Interviewer: The target is a GNAT family acetyltransferase from Lachnospiraceae.

Its sequence: MVIERSWFYHLDHYEYGEAFYGSFRSVYYRLGVEPLKNMHWIPVDEREPHTLRAYVWKGPKAFSTTNEEKSFRDFPYTEEGLEEAVRWIDSQCEDAPPLKLMDE

The starting nanobody, numbered sequentially along the chain: QLQLQESGPGLVKPSETLSLTCTVSGGSVSSSKYFWGWIRQPPGKGLEWIGHIIRGENTFYNPSLENRVTISVDTSKNQFSLKLSSVTAADTAVYYCARSEPGGKDYDHRGQGTLVTVSS

Predicted complex (target, then binder):
């Protein structure tokens, strides 16, 4: 296990439309509400359908600039779904090859 | 008691790489409990998060800066560093290194800051 749940935002933070970005070696990932928008001030029972969406792709380029294919998976917007999303990201990071040894 | 101290050149030429080091005393950069991060404040503007690192290989970067930022750890010196490539005048700011707990609200420790000016 190389990705830990405690590093991610609490569930209620994602309703602000802020995505969580991270990387491990050659694997880059993004977790956010889908569609990605601020719904914080909308009462829970009035919000449009939404999920937690996790993306993974090969680094080192950012989500918006990479030409690499992005894989994704949707999870329920719940504490349990958030935990499942983190476990899925972790599974994508296990045995990840190094990001070209960058001696910077 | 934990202390964080920034070091590095205060003047960087446009298009070059800004490089800063944070020396940690009274704690360990290899701790799996803490994010080790960089923030900056351009003159007359608010604080901007640059990125952080945990366990030496897990990096988290501000997406607006991601293609230009590298954060790394040197456990033998108990230091972590920032490299920001291709700088412009917009990168002139006071740079702070900082520590936070994952899931925490704010930084629990921060250095005094160092001004870096990007100028010819």
């Amino acid at each position: 296990m190389v990705i830990e749940r405690s590093w991610f935002y609490h569930l209620d933070h994602y309703e602000y439309g802020e995505a969580f970005y991270g990387s491990f070696r050659s694997v880059y990932y993004r977790l956010g509400v889908e569609p990605l928008k601020n719904m914080h001030w909308i009462p829970v029972d009035e919000r449009e359908p939404h999920t937690l969406r996790a993306y993974v792709w090969k680094g080192p380029k950012a989500f918006s600039t990479t030409n690499e294919e992005k894989s994704f998976r949707d999870f329920p917007y719940t504490e349990e779904g958030l935990e499942e999303a983190v476990r899925w990201i972790d599974s994508q990071c296990e045995d990840a090859p190094p990001l070209k040894l960058m001696d910077e | 008691q934990l202390q964080l101290q920034e070091s590095g050149p205060g003047l960087v030429k446009p298009s070059e790489t800004l490089s800063l080091t944070c020396t940690v005393s009274g704690g360990s950069v290899s701790s799996s409990k803490y994010f080790w991060g960089w923030i900056r404040q351009p003159p007359g503007k608010g604080l901007e998060w640059i990125g952080h690192i945990i366990r030496g290989e897990n990096t988290f970067y501000n997406p607006s800066l991601e293609n230009r930022v590298t954060i790394s750890v040197d456990t033998s010196k108990n230091q972590f560093s920032l490299k920001l490539s291709s700088v412009t005048a917009a990168d002139t700011a006071v740079y702070y290194c900082a520590r936070s707990e994952p899931g925490g609200k704010d930084y629990d420790h921060r250095g005094q800051g160092t001004l870096v000016t990007v100028s010819s």

Designer: All structures and outcomes here are computed predictions, with no experimental check.

Interviewer: The first design makes F35W in CDR1 and N58F in CDR2. Both original residues rest against the target's W7. What happens?

Designer: The pair is predicted to weaken binding greatly, and no reliable pose emerges. Two larger rings may crowd W7. The starting nanobody remains the current lead.

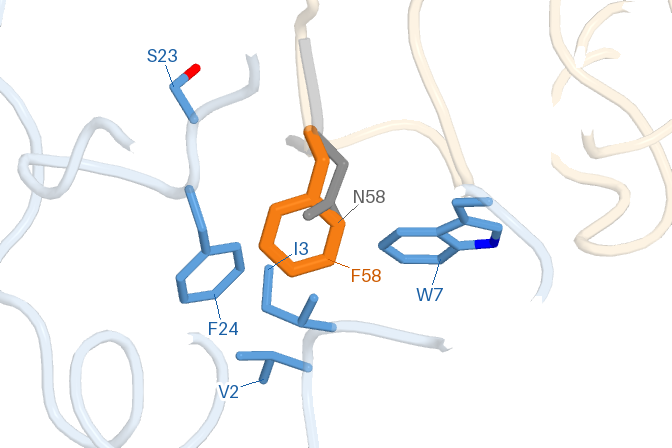
N58F overlaid on the lead's pose near target V2, W7 and F24, with the old side chain gray, the new one orange and target residues blue. Dashes in these pictures mark polar contacts in a single prediction; the text goes by what most predictions agree on, which may be fewer bonds.

Interviewer: Suppose F35W comes with N58L instead?

Designer: That is also a much poorer predicted binder, with no dependable placement. The shared tryptophan could be responsible, or position 58 may need a polar group.

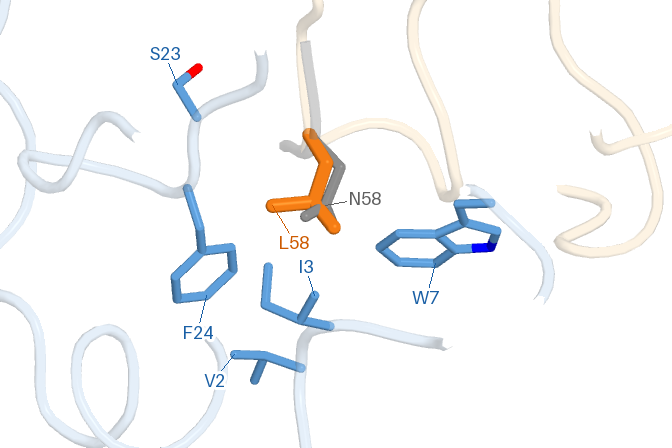
N58L laid onto the lead's pose beside target V2, W7 and F24.

Interviewer: What about S32D with N58P? The binder's S32 only grazes target W7.

Designer: A large predicted loss, and the binding mode is unresolved. Proline removes a backbone NH and might distort CDR2, but its effect can't be separated from the aspartate's.

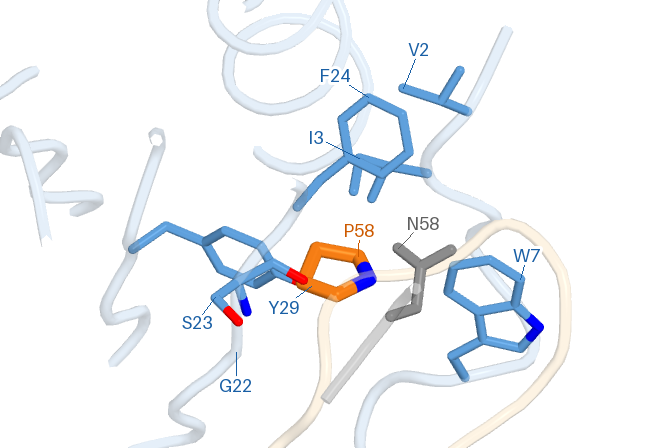
N58P on the lead's pose, with target W7, S23 and F24.

Interviewer: And S32I, I54Y and N58L together? Like N58, the binder's I54 lies against target W7.

Designer: They are predicted to weaken binding sharply. With no trustworthy pose, I can only suggest that the space around W7 doesn't suit this bulkier, greasier set.

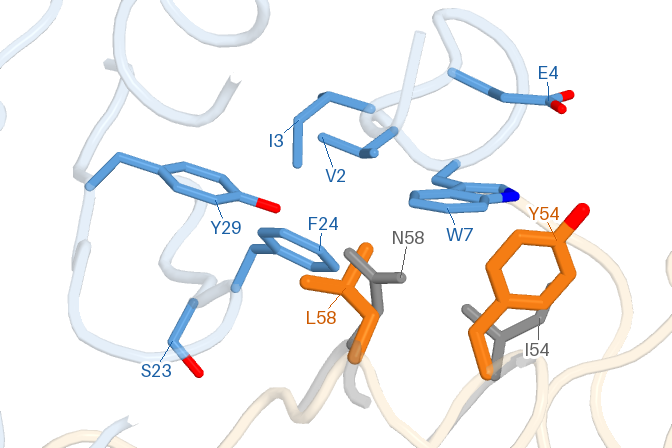
N58L and I54Y on the lead's pose, near target E4, W7 and F24.

Interviewer: How do polar substitutions, I54R and N58T, fare at those two contacts?

Designer: They give a far poorer predicted binder whose position is uncertain. Arginine may put a charge where a hydrophobic contact serves better, though threonine could contribute too.

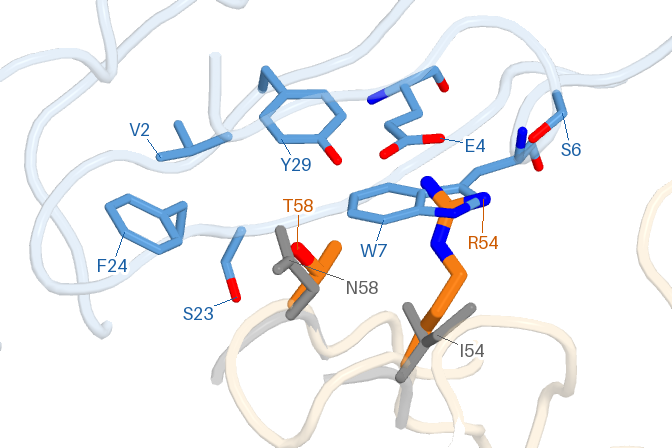
N58T and I54R on the lead's pose, near target E4, S6 and W7.

Interviewer: The binder's E57 touches target F24 and forms a salt bridge with R25, while its F60 sits against target W7, F20 and G22. What do E57N and F60L do?

Designer: They bring a large predicted loss and no settled pose. A charge pair and an aromatic ring disappear together, and either could matter.

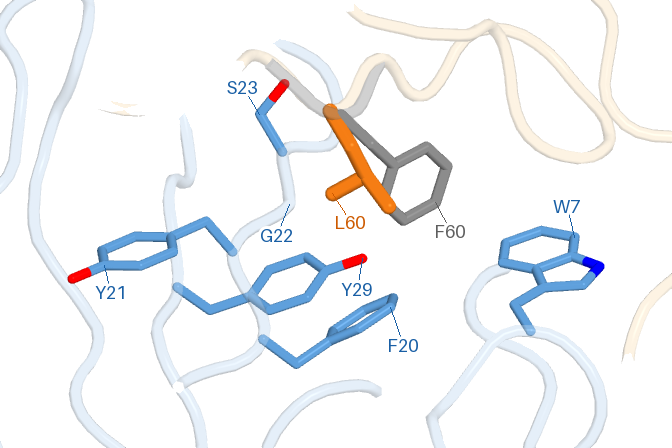
F60L on the lead's pose, among target W7, F20 and G22.

Interviewer: What does N58F do alone, at its contact with target W7?

Designer: It is predicted to weaken binding greatly, again without a reliable pose. So this substitution is harmful even without F35W. A large, wholly nonpolar ring probably fits this site badly.

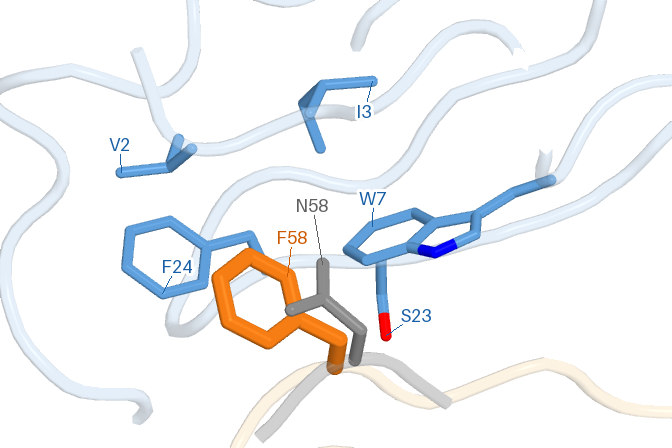
N58F with target V2, I3, W7, S23 and F24.

Interviewer: Next come S32A, F35L and F60E. All three original residues meet target W7, though S32 only just.

Designer: This is a much poorer predicted binder, and its contacts can't be read with confidence. I suspect the cost lies in removing two rings and placing a carboxylate in a hydrophobic patch.

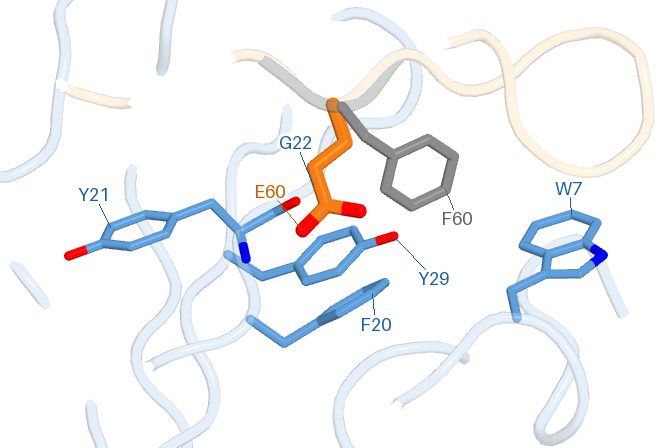
F60E on the lead's pose, beside target W7, F20 and Y21.

Interviewer: What of E57Q with T59N? E57 pairs with target R25, and T59 hydrogen-bonds to target S23 through both backbone and side chain.

Designer: A plain predicted loss, milder than the earlier ones, with the pose still uncertain. Glutamine cannot keep the salt bridge, and asparagine may hold an extended backbone less well than threonine.

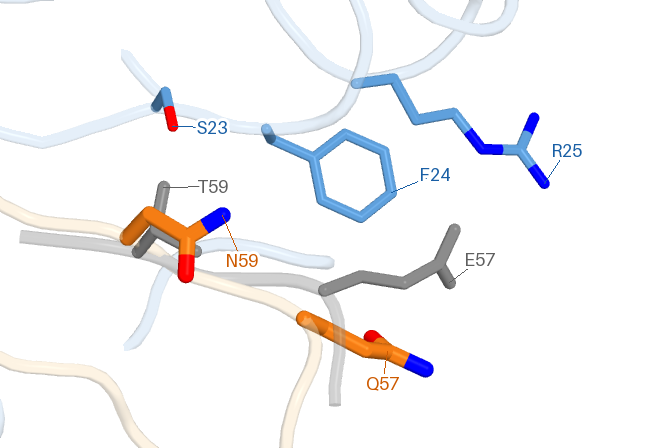
E57Q and T59N alongside target S23, F24 and R25.

Interviewer: Another design combines F35Y, R55F and G103I. F35 and R55 touch target W7, R55 also forms a salt bridge with target E4, and G103 in CDR3 brushes target S6 and H10.

Designer: The combination is predicted to weaken binding severely, leaving no credible placement. Losing the charge pair with E4 is one plausible cause among the three changes.

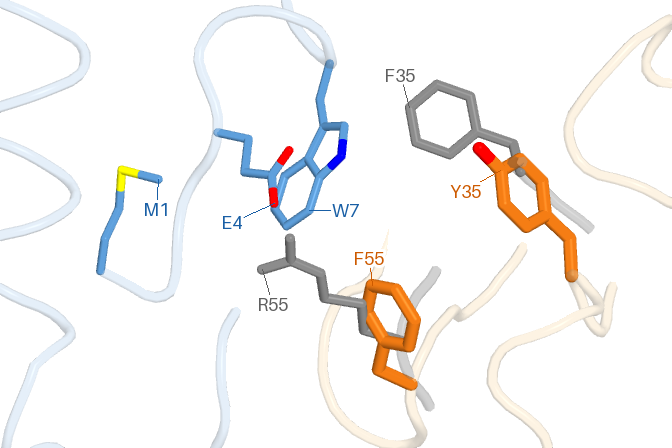
R55F and F35Y with target M1, E4 and W7.

Interviewer: And G103P with G104Y? G103 has only that light contact, and G104 has no consistent partner.

Designer: This is a better predicted binder and becomes the current lead. P103 rests on target F8 and Y9, and Y104 on target Y9 and H13. Replacing two glycines probably adds contact surface and stiffens the loop, though neither substitution can be credited alone.

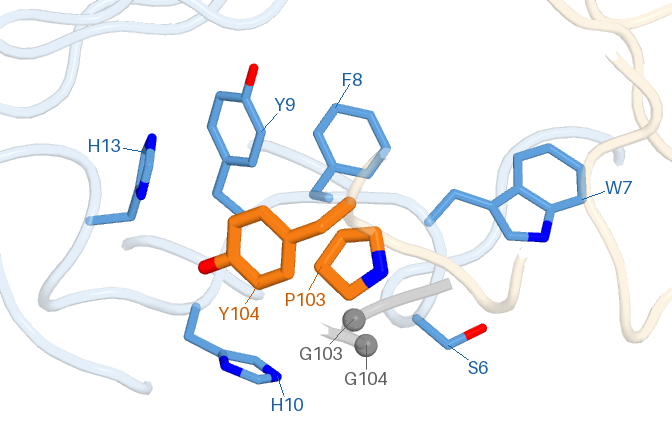
G103P and G104Y near target F8, Y9, H10 and H13.

Interviewer: On that lead, consider N58H, T59I and P102L. N58 now hydrogen-bonds to the backbone of target V2, N58 and P102 touch target W7, and T59 bonds to target S23.

Designer: A large predicted gain, so all three carry forward. H58 keeps the bond to target V2 and nestles against V2, W7 and F24. Histidine may suit this site because it offers a ring that, unlike phenylalanine's, can hydrogen-bond.

I59 keeps only the backbone pairing with target S23. The binder's Y61 now pairs its backbone with that of target Y21 and lies against Y21 and G22, which suggests a longer pairing along the target's strand. Meanwhile L102 has no lasting contact, F60 leaves target G22, and P103 leaves target F8 and Y9.

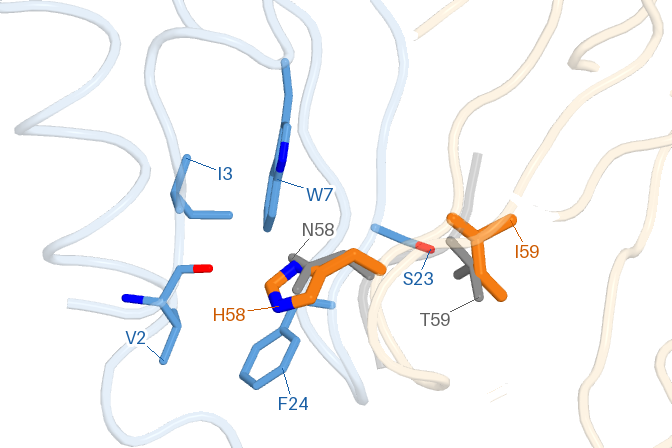
N58H and T59I with target V2, W7, S23 and F24.

Interviewer: What if I54L, at the contact with target W7, accompanies the reversions H58N and I59T?

Designer: The result is a far poorer predicted binder. L54 and N58 still touch target W7, but position 58 loses target V2 and F24, R55 leaves W7, and Y61 releases target Y21. New hydrogen bonds from T59, E57 and N67 to target S23, R25 and A62, respectively, apparently don't compensate.

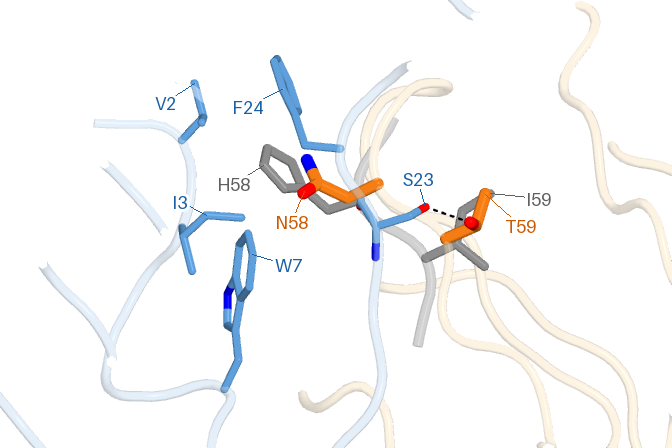
H58N and I59T beside target V2, W7, S23 and F24.

Interviewer: And keeping I59 while making G56P and H58N? G56 has no regular contact, whereas H58 spans target V2, W7 and F24.

Designer: That is predicted to weaken binding greatly. P56 finds no partner, N58 holds only target W7, and Y61 loses target Y21 and G22, despite added contacts from E57, I59 and F60. This fits a role for histidine, although proline might also be bending the loop.

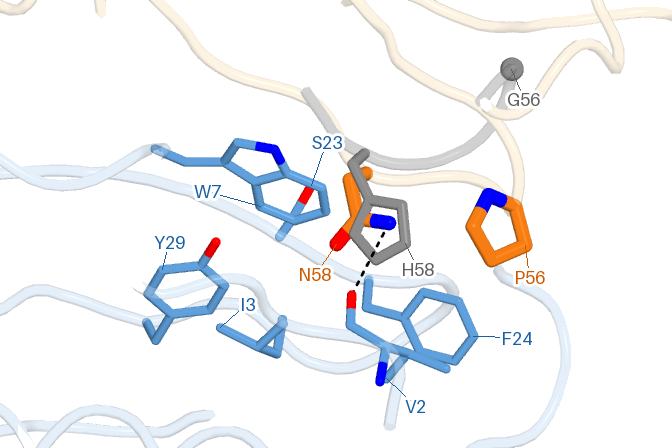
H58N and G56P near target V2, W7 and F24.

Interviewer: How about R55L with H58A? R55 lies against target W7 and pairs with E4, next to the patch that H58 covers.

Designer: A large predicted loss, with no dependable pose. Leucine cannot form the salt bridge, and alanine has neither histidine's ring nor its hydrogen-bonding groups, so both may contribute.

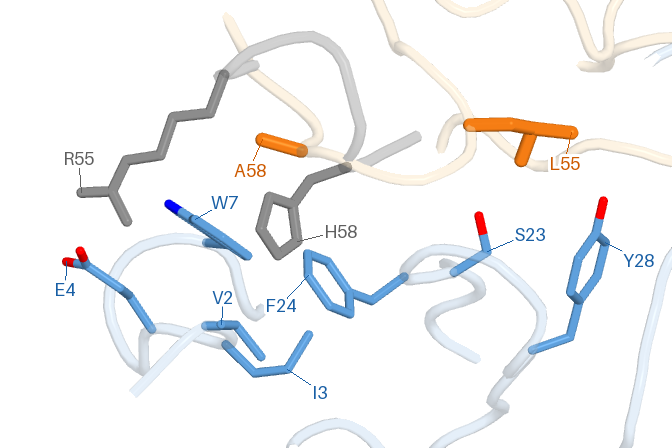
H58A and R55L with target V2, E4, W7 and F24.

Interviewer: What does I59T do by itself? I59's only contact is its backbone bond to target S23.

Designer: It makes a much poorer predicted binder. T59 adds a hydrogen bond to target S23, and F60 and N67 pick up target G22 and T65, yet Y61 loses its hold on target Y21 and G22. This isolates isoleucine as important. It may position the backbone so that Y61 can pair, which seems worth more than threonine's extra bond.

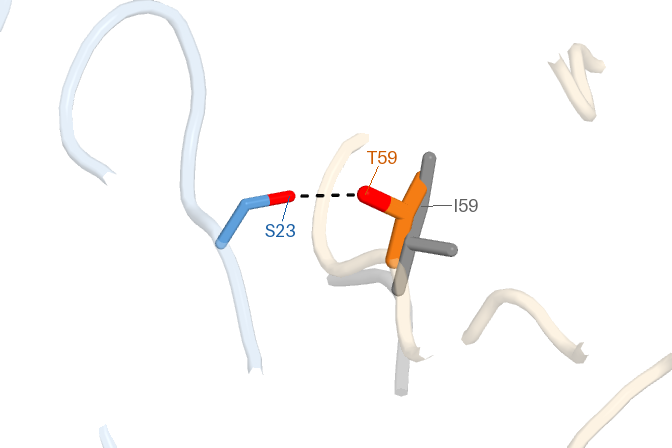
I59T next to target S23.

Interviewer: And S32D alone? In the current lead, S32 makes no sustained contact.

Designer: It is predicted to strengthen binding and is kept. D32 makes no sustained contact either, and although F60 regains target G22, the contacts don't really explain the gain. It hints that N58P caused the loss when the two were paired, though the lead was different then.

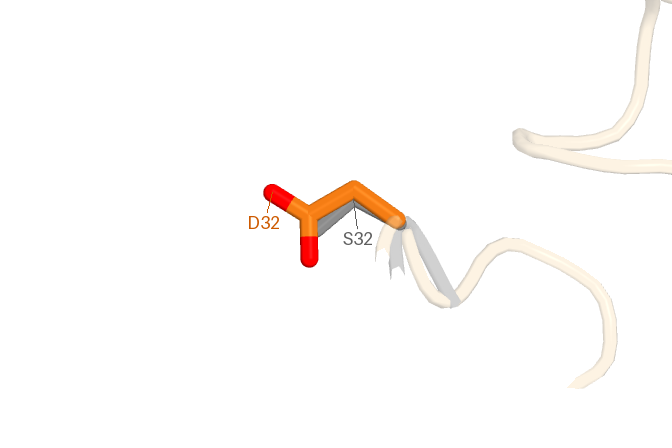
S32D, with no target residue near enough to draw.

Interviewer: Which design is best overall?

Designer: The one carrying S32D, N58H, T59I, P102L, G103P and G104Y. It is a far better predicted binder than the start, with a confidently modelled interface.

Its sequence: QLQLQESGPGLVKPSETLSLTCTVSGGSVSSDKYFWGWIRQPPGKGLEWIGHIIRGEHIFYNPSLENRVTISVDTSKNQFSLKLSSVTAADTAVYYCARSELPYKDYDHRGQGTLVTVSS

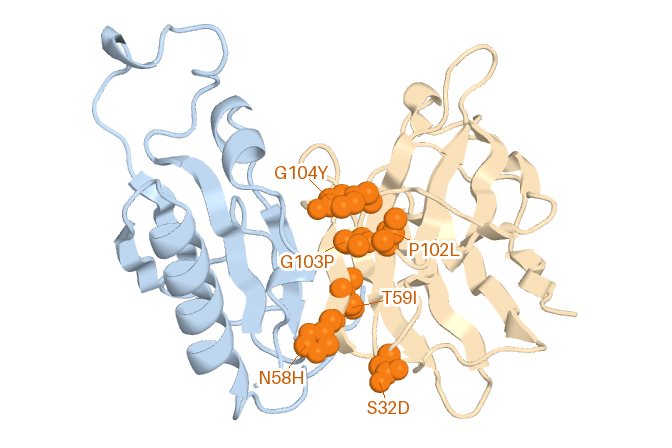
The whole final complex, with the target pale blue, the binder pale orange and side chains that differ from the start as orange spheres.

Interviewer: So what does this target want from a binder?

Designer: The predictions favor surrounding target W7 with the binder's hydrophobic F35, I54 and F60, plus H58, a polar ring that also bonds to the backbone of target V2. They favor keeping the flanking charges, R55 against target E4 and E57 against target R25, although these were only changed alongside other residues.

Along the target's strand, they prefer isoleucine to threonine at binder position 59, with I59 and Y61 pairing to the backbone of target S23 and Y21. In CDR3 they favor P103 with Y104, which in the final model touch target W7 and hydrogen-bond to target H10, respectively. Aspartate at binder position 32 helps for unclear reasons.

They disfavor phenylalanine at 58, along with combinations that crowd W7 with large rings, strip away its aromatic neighbors or remove the salt bridges.